# Mutations in a minibinder against a bacterial phage-related protein

The target is a phage-related protein from bacteria, possibly a single domain of it.

Target sequence: MTDSKPVEFRGNSLDDLRAFPLSARREAGHQLDQVQSGQEPDDWKPMNTVGQGVKEIRIRDAAGAFRVIYVAKFADAVYVRHCFKKKTEKRPAKLIWTWLPSVTVTC

Starting binder sequence: NPGLTPSQREAEEIKREIEMSMRRMYLKFLRRMVRLVRRLKRASGDERERVMKEIERVFERFMDFLDNIPERYARRYKRRMKRRLQRVANQ

Predicted starting complex, target first:
């Protein structure tokens, strides 16, 4: 019957994927293999607010949380649009006020 | 673009849809933050305190939005928000 679809990396997505730590990159490859075979990733989220048919693979790794954004609705290929590490650092409290010193002065 | 197949052209349209979705979210936060900064400039007493707390809450949601998009877009929107709010604050 049908062969699995190839993956097409668009924009900087291939370079970004290659920059993942080895364990996360291997896991992304495994999940993409499933998508290429017509299956869904083990852990994924539709991205309805981003666009129709856009999905996000979620990868947890010792080095952090990683994401692969892809579209699989096309017959010719699975299109990988973005690969990135989710930011998990704590935000400084009240950072906004360092941007707006002129309005934080009290009498 | 003459170098792209029909499916590749459709994939480029999805790219634009993704970018437009992020831009809509950014503009939603921007409008709200601009309105709040303008209110803050007029506010005194208890109202000022309430507006500052609301600014902090909306800003936290904006930063969460930035945490869930690719970093190059997040850096761009963060910079644009900062510049725009600084202009509003200094008017």

All structures and binding changes described here come from computation, and none has been observed experimentally.

## The target's V50 loop and tryptophan patch

The first mutation, S21A, alters a serine in binder helix 1 that lies against target V50 and hydrogen bonds to the backbone of T49 and V50. The mutant is predicted to bind about as well as the starting design, which remains the parent sequence. Alanine makes no steady contact with the target, so the serine's hydrogen bonds seem to contribute little.

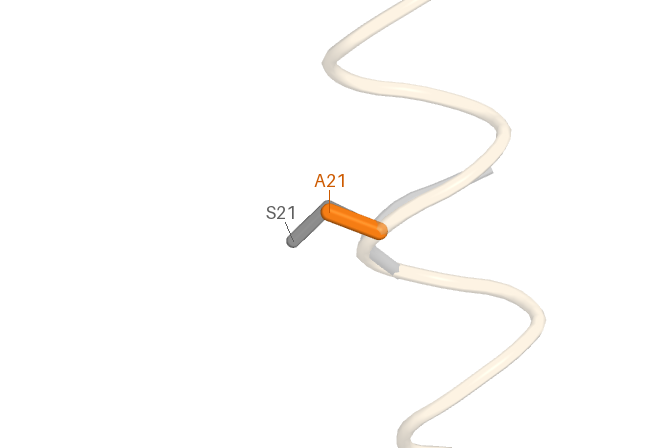
S21A, with the old binder laid onto the new pose, in the colours used for all close-ups: old side chain gray, new one orange and target residues blue, though none is near enough to draw here. Dashes in these pictures mark polar contacts in a single prediction; the discussion ignores those that don't recur across predictions.

K78E reverses the charge of a helix 3 lysine that rests on target W99. Predicted binding is better, and this mutant becomes the parent sequence. Glutamate keeps the W99 contact and adds a salt bridge to target R91. A negative charge probably suits the neighbourhood of this arginine better than a positive one.

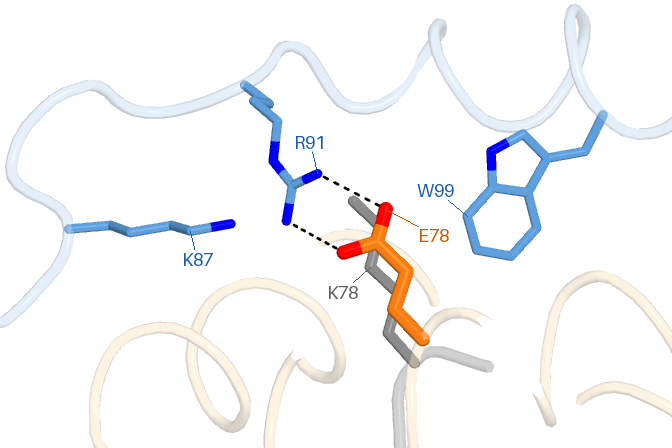
K78E with target K87, R91 and W99.

In helix 2, E56L replaces a glutamate that touches target A93 and W97, hydrogen bonds to W97 and forms a salt bridge with K94. The mutant is predicted to bind far worse and is discarded. It has no reliable pose, so its contacts are unknown. Leucine can supply neither the charge nor the hydrogen bond, which may explain the loss.

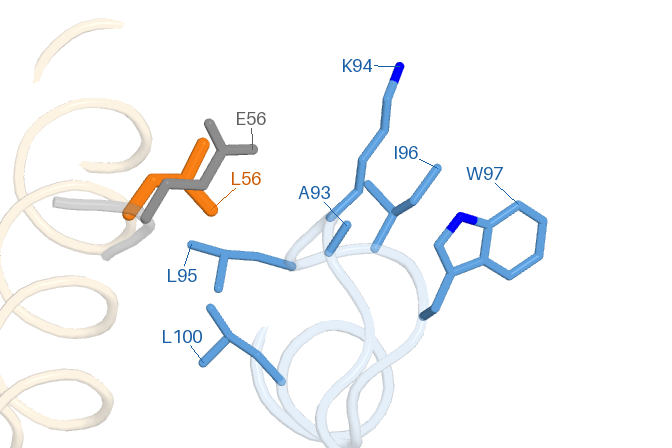
E56L with target A93, K94, L95, I96, W97 and L100.

One turn earlier, M52K puts lysine in place of a methionine lying on target W97. Predicted binding is essentially unchanged, and the parent sequence stays. Lysine also lies on W97, while binder R48 gains a hydrogen bond to target T106. The long hydrocarbon stem of lysine can probably stand in for methionine against the ring.

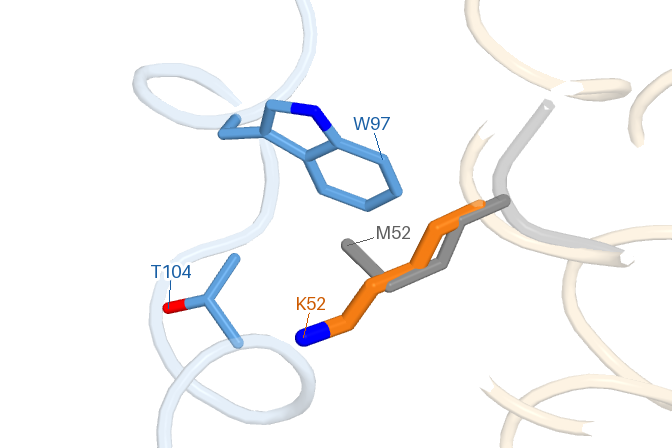
M52K with target W97 and T104.

I55V shortens a helix 2 isoleucine that sits against target I96 and W97. This mutant is predicted to bind much like the parent sequence and is not kept. Valine reaches both residues, suggesting that the extra methyl group of isoleucine is dispensable.

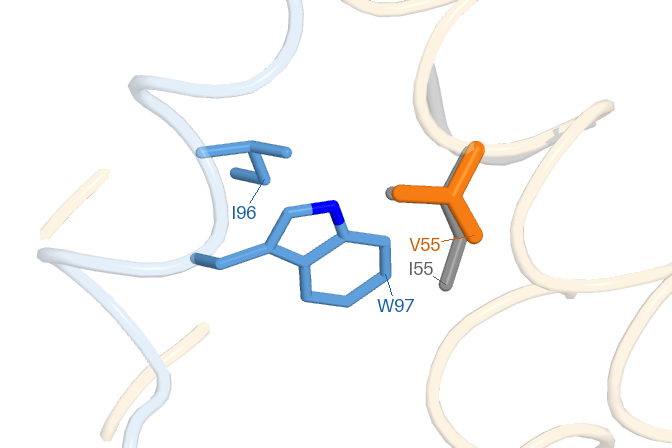
I55V with target I96 and W97.

M52I exchanges the methionine on target W97 for a branched side chain. The prediction shows no clear change in binding, so methionine stays. Isoleucine touches W97 and V105, and binder R48 moves its hydrogen bond from the backbone of target V103 to that of T104. Position 52 appears to accept varied side chains that can cover the tryptophan.

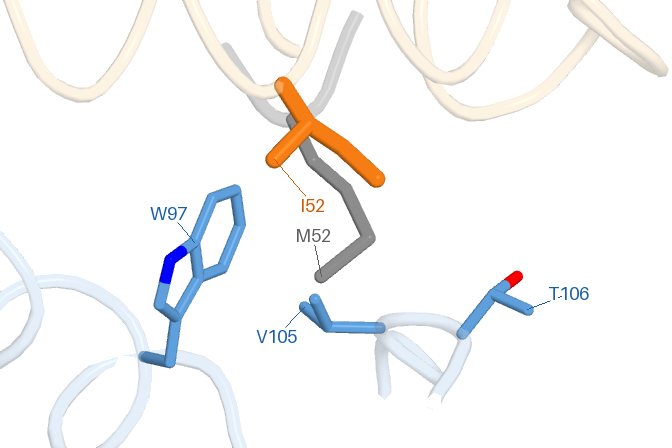
M52I with target W97, V105 and T106.

R48Y replaces that helix 2 arginine, which in the parent sequence hydrogen bonds to the backbone of target V103. The two designs are predicted to bind comparably, and arginine is retained. Tyrosine also bonds to the V103 backbone, so a positive charge does not seem necessary here.

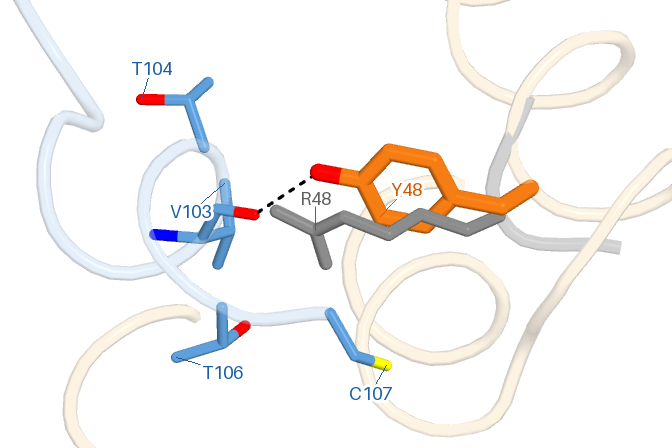
R48Y with target V103, T104, T106 and C107.

## Polar positions across the three helices

Binder K15, in helix 1, presses against target R81, bringing like charges together. With the mutation K15R, predicted binding stays about level, and the parent sequence is unchanged. Arginine makes the same contact with the same charge, so any repulsion presumably persists.

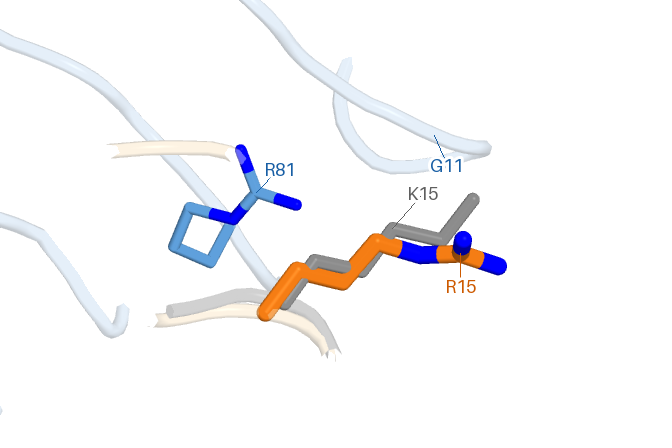
K15R with target G11 and R81.

E78I places a hydrophobic side chain where glutamate pairs with target R91 and touches W99. The mutant is predicted to bind worse and is set aside. Isoleucine still meets W99 but cannot form the salt bridge. Binder D67 pairs with R91 instead, apparently without making up the difference.

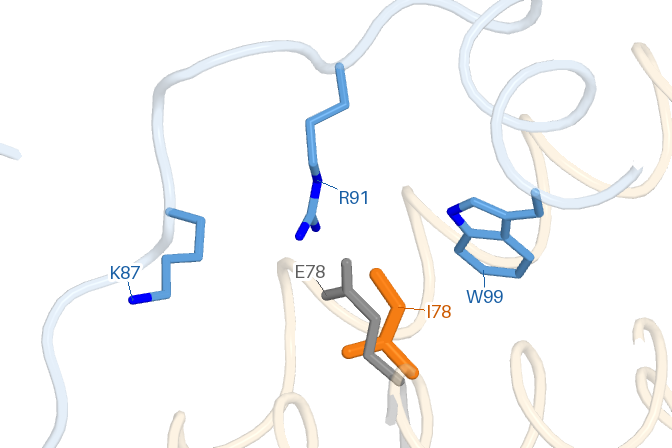
E78I with target K87, R91 and W99.

N68H enlarges a helix 2 asparagine that only grazes target F84 and K86. Binding is predicted to be worse, so asparagine stays. Histidine settles against K86, but the contacts give no clear reason for the decline.

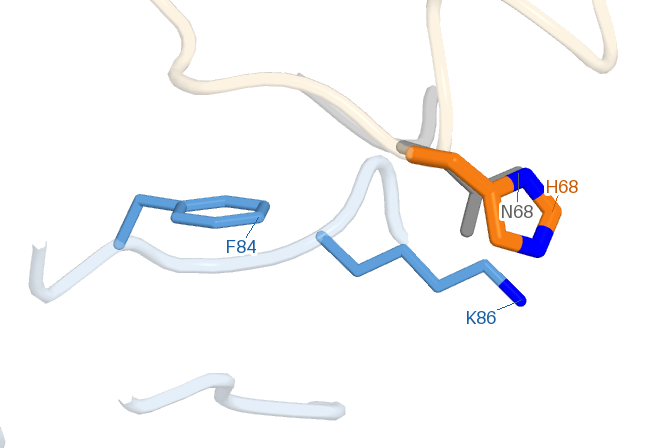
N68H with target F84 and K86.

E17Q removes the charge from a helix 1 glutamate that makes slight contact with target V50. This mutant is predicted to bind better and takes over as the parent sequence, now carrying K78E and E17Q. Glutamine rests on V50, and elsewhere the backbones of binder D67 and target K87 form a hydrogen bond. A neutral amide may be easier than a carboxylate to place beside a hydrophobic valine.

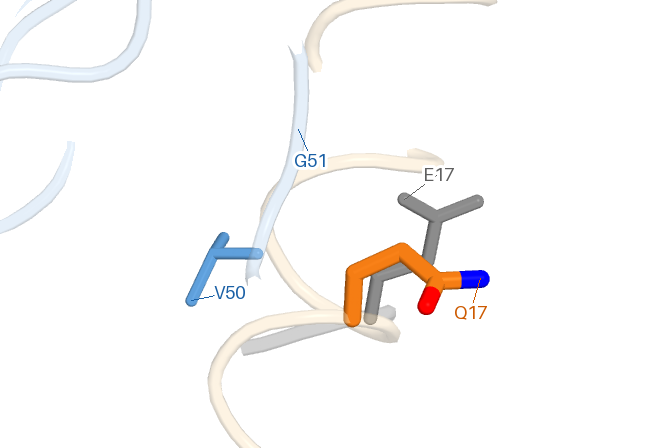
E17Q with target V50 and G51.

E78N substitutes a shorter, neutral polar residue for the glutamate that contacts target R91 and W99. Predicted binding is worse, and the mutation is dropped. Asparagine keeps the W99 contact, joined there by binder L85, but the salt bridge is gone. As with lysine and isoleucine, touching W99 without a negative charge for R91 seems less favorable.

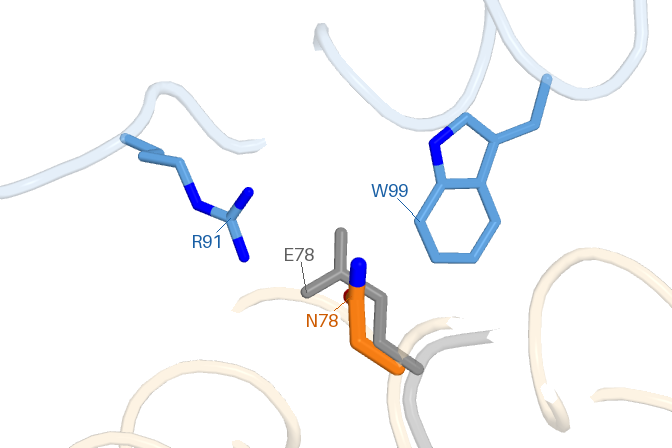
E78N with target R91 and W99.

## The binder loop and helix 3

I69V trims an isoleucine in the loop between binder helices 2 and 3, where it has only marginal contact with target F84. The mutant is predicted to bind far worse and is not carried forward. Valine grazes F84 as before, but binder I18 loses contact with target H82, and the backbone bond between binder D67 and target K87 disappears. Isoleucine may help hold the loop and neighbouring helices in position, an indirect role that its own target contact would not reveal.

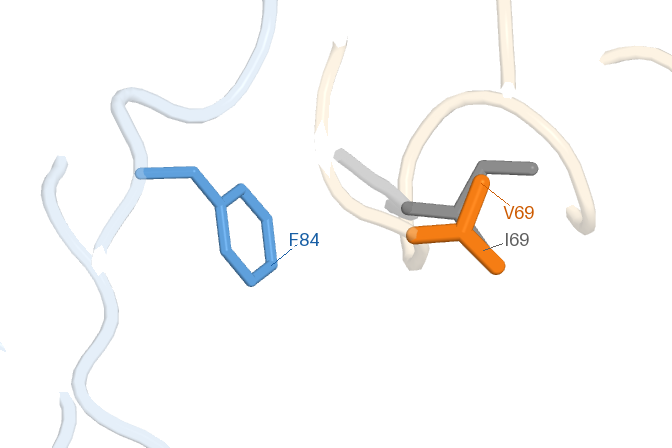
I69V with target F84.

At the start of helix 3, E71Q neutralizes a glutamate that just brushes target K87. Predicted binding hardly moves, and the parent sequence stands. Glutamine brushes target K85 instead, so this position is probably too peripheral for its charge to matter much.

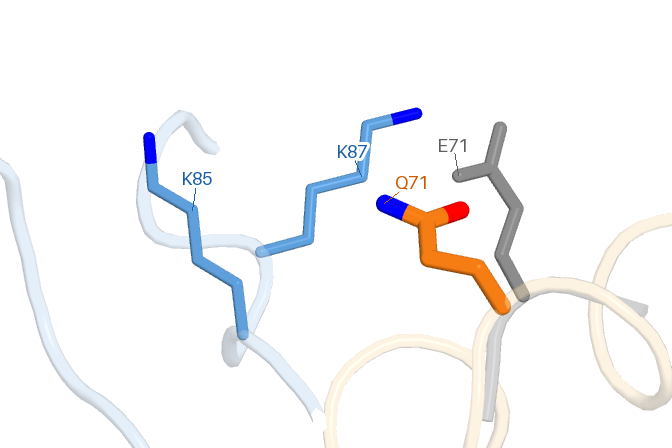
E71Q with target K85 and K87.

E78I is now made in the parent sequence containing Q17, again replacing the glutamate that meets target R91 and W99. Here it is predicted to bind far worse, and glutamate is kept. Binder I78 and L85 both touch W99, but the salt bridge is lost, as is the backbone bond from binder D67 to target K87. The result supports the inference that hydrophobic contact cannot replace this charge pair.

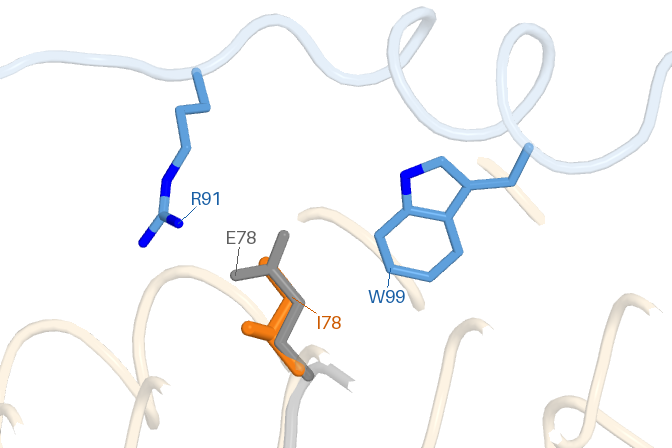
E78I in the Q17 background, with target R91 and W99.

P70A replaces the loop proline that nestles against target H82 and F84. The mutant is predicted to bind far worse and is discarded. No dependable pose emerges from which to read new contacts. Proline both restrains the backbone and offers a ring to these aromatic residues, and losing either feature could be responsible.

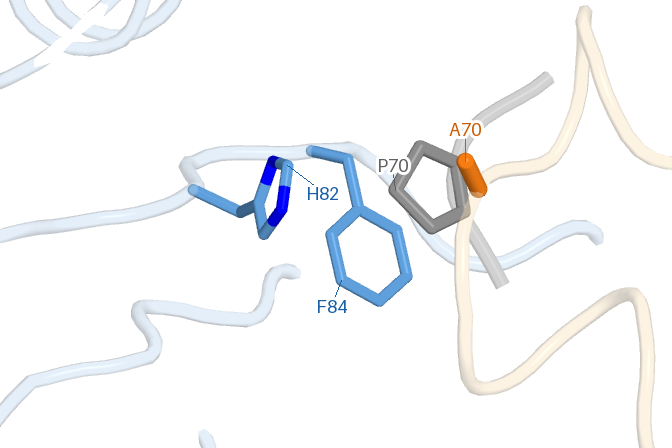
P70A laid onto the earlier design's pose, with target H82 and F84.

## Helices 1 and 3 against the target's strands and loops

K15F introduces an aromatic ring where the helix 1 lysine sits against the like-charged target R81. This mutant is predicted to bind far better and becomes the parent sequence. Phenylalanine contacts target R10, V71, Y79 and R81. Binder A11, I18 and R72 gain contacts with target F74, V54 and N12, respectively, while binder E12 loses a salt bridge to R81 and binder I14 leaves V54 and V71. Since arginine made no difference here, the gain probably comes from removing the positive charge, filling a partly hydrophobic site, or both.

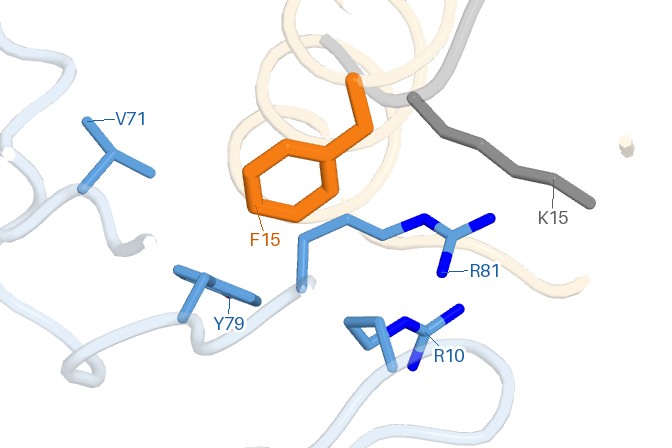
K15F with target R10, V71, Y79 and R81.

Q86W adds bulk in helix 3, where glutamine hydrogen bonds to the backbone of target W99. Predicted binding is about the same, so glutamine stays. Tryptophan lies on target P101, binder Q8 touches target E8, and binder R48 switches from the V103 backbone to that of T104 and V105. Meanwhile, binder L40 leaves target V103 and binder N90 loses its bond to target S102. These gains and losses may roughly cancel.

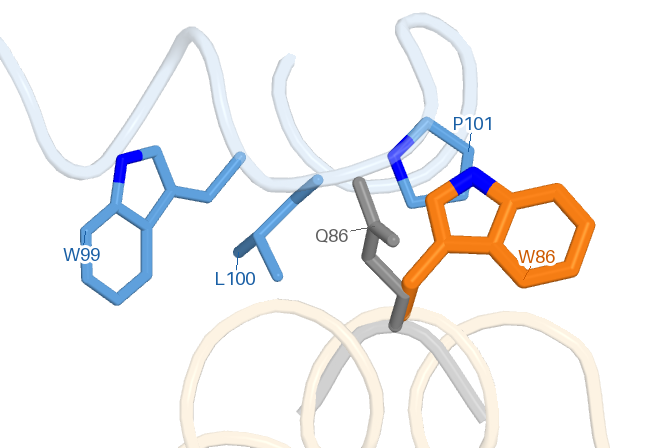
Q86W with target W99, L100 and P101.

S21Q lengthens the helix 1 serine, which in this parent sequence only skims target T49 and V50. The mutant is predicted to bind no better or worse and is not adopted. Glutamine reaches T49, and binder L85 meets target W99. Together with S21A, this suggests that position 21 has little influence.

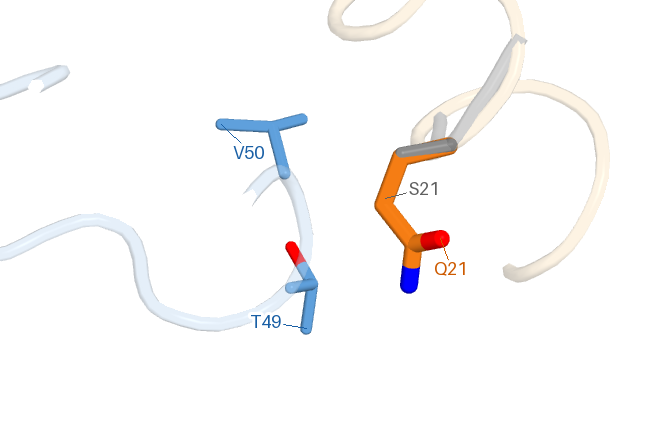
S21Q with target T49 and V50.

## The interface as a whole

The best design carries K78E, E17Q and K15F. It is predicted to bind far better than the starting design, and its interface is modelled with confidence.

Final binder sequence: NPGLTPSQREAEEIFRQIEMSMRRMYLKFLRRMVRLVRRLKRASGDERERVMKEIERVFERFMDFLDNIPERYARRYERRMKRRLQRVANQ

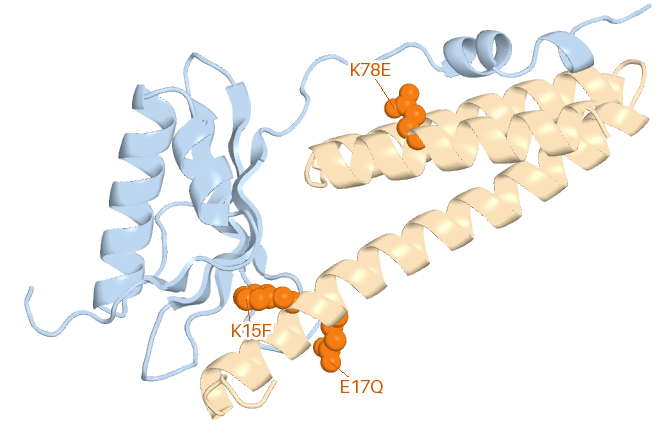
The final complex, with the target pale blue, the binder pale orange and the side chains that differ from the start as orange spheres.

On binder helix 1, the predictions favor an aromatic ring at position 15, among target R10, V71, Y79 and R81, over lysine or arginine. They also favor neutral glutamine over glutamate at position 17, near target V50, although that contact is not a steady feature of the final model.

Around the target's tryptophans, the predictions favor nonpolar contact combined with acidic side chains. Binder E56 pairs with target K94 and bonds to W97, while binder E78 pairs with target R91 and lies on W99. Binder I55 and the untested F59 supply hydrophobic contact around target I96. Binder positions 21, 48, 52, 55, 71 and 86 tolerate the substitutions tried, without predicted benefit.

In and beside the binder loop, the predictions favor keeping N68, I69 and P70, near target H82 and F84. The changes to avoid are shrinking I69 or P70, placing histidine at 68, restoring a positive charge at 15, and giving up the glutamates at 56 and 78.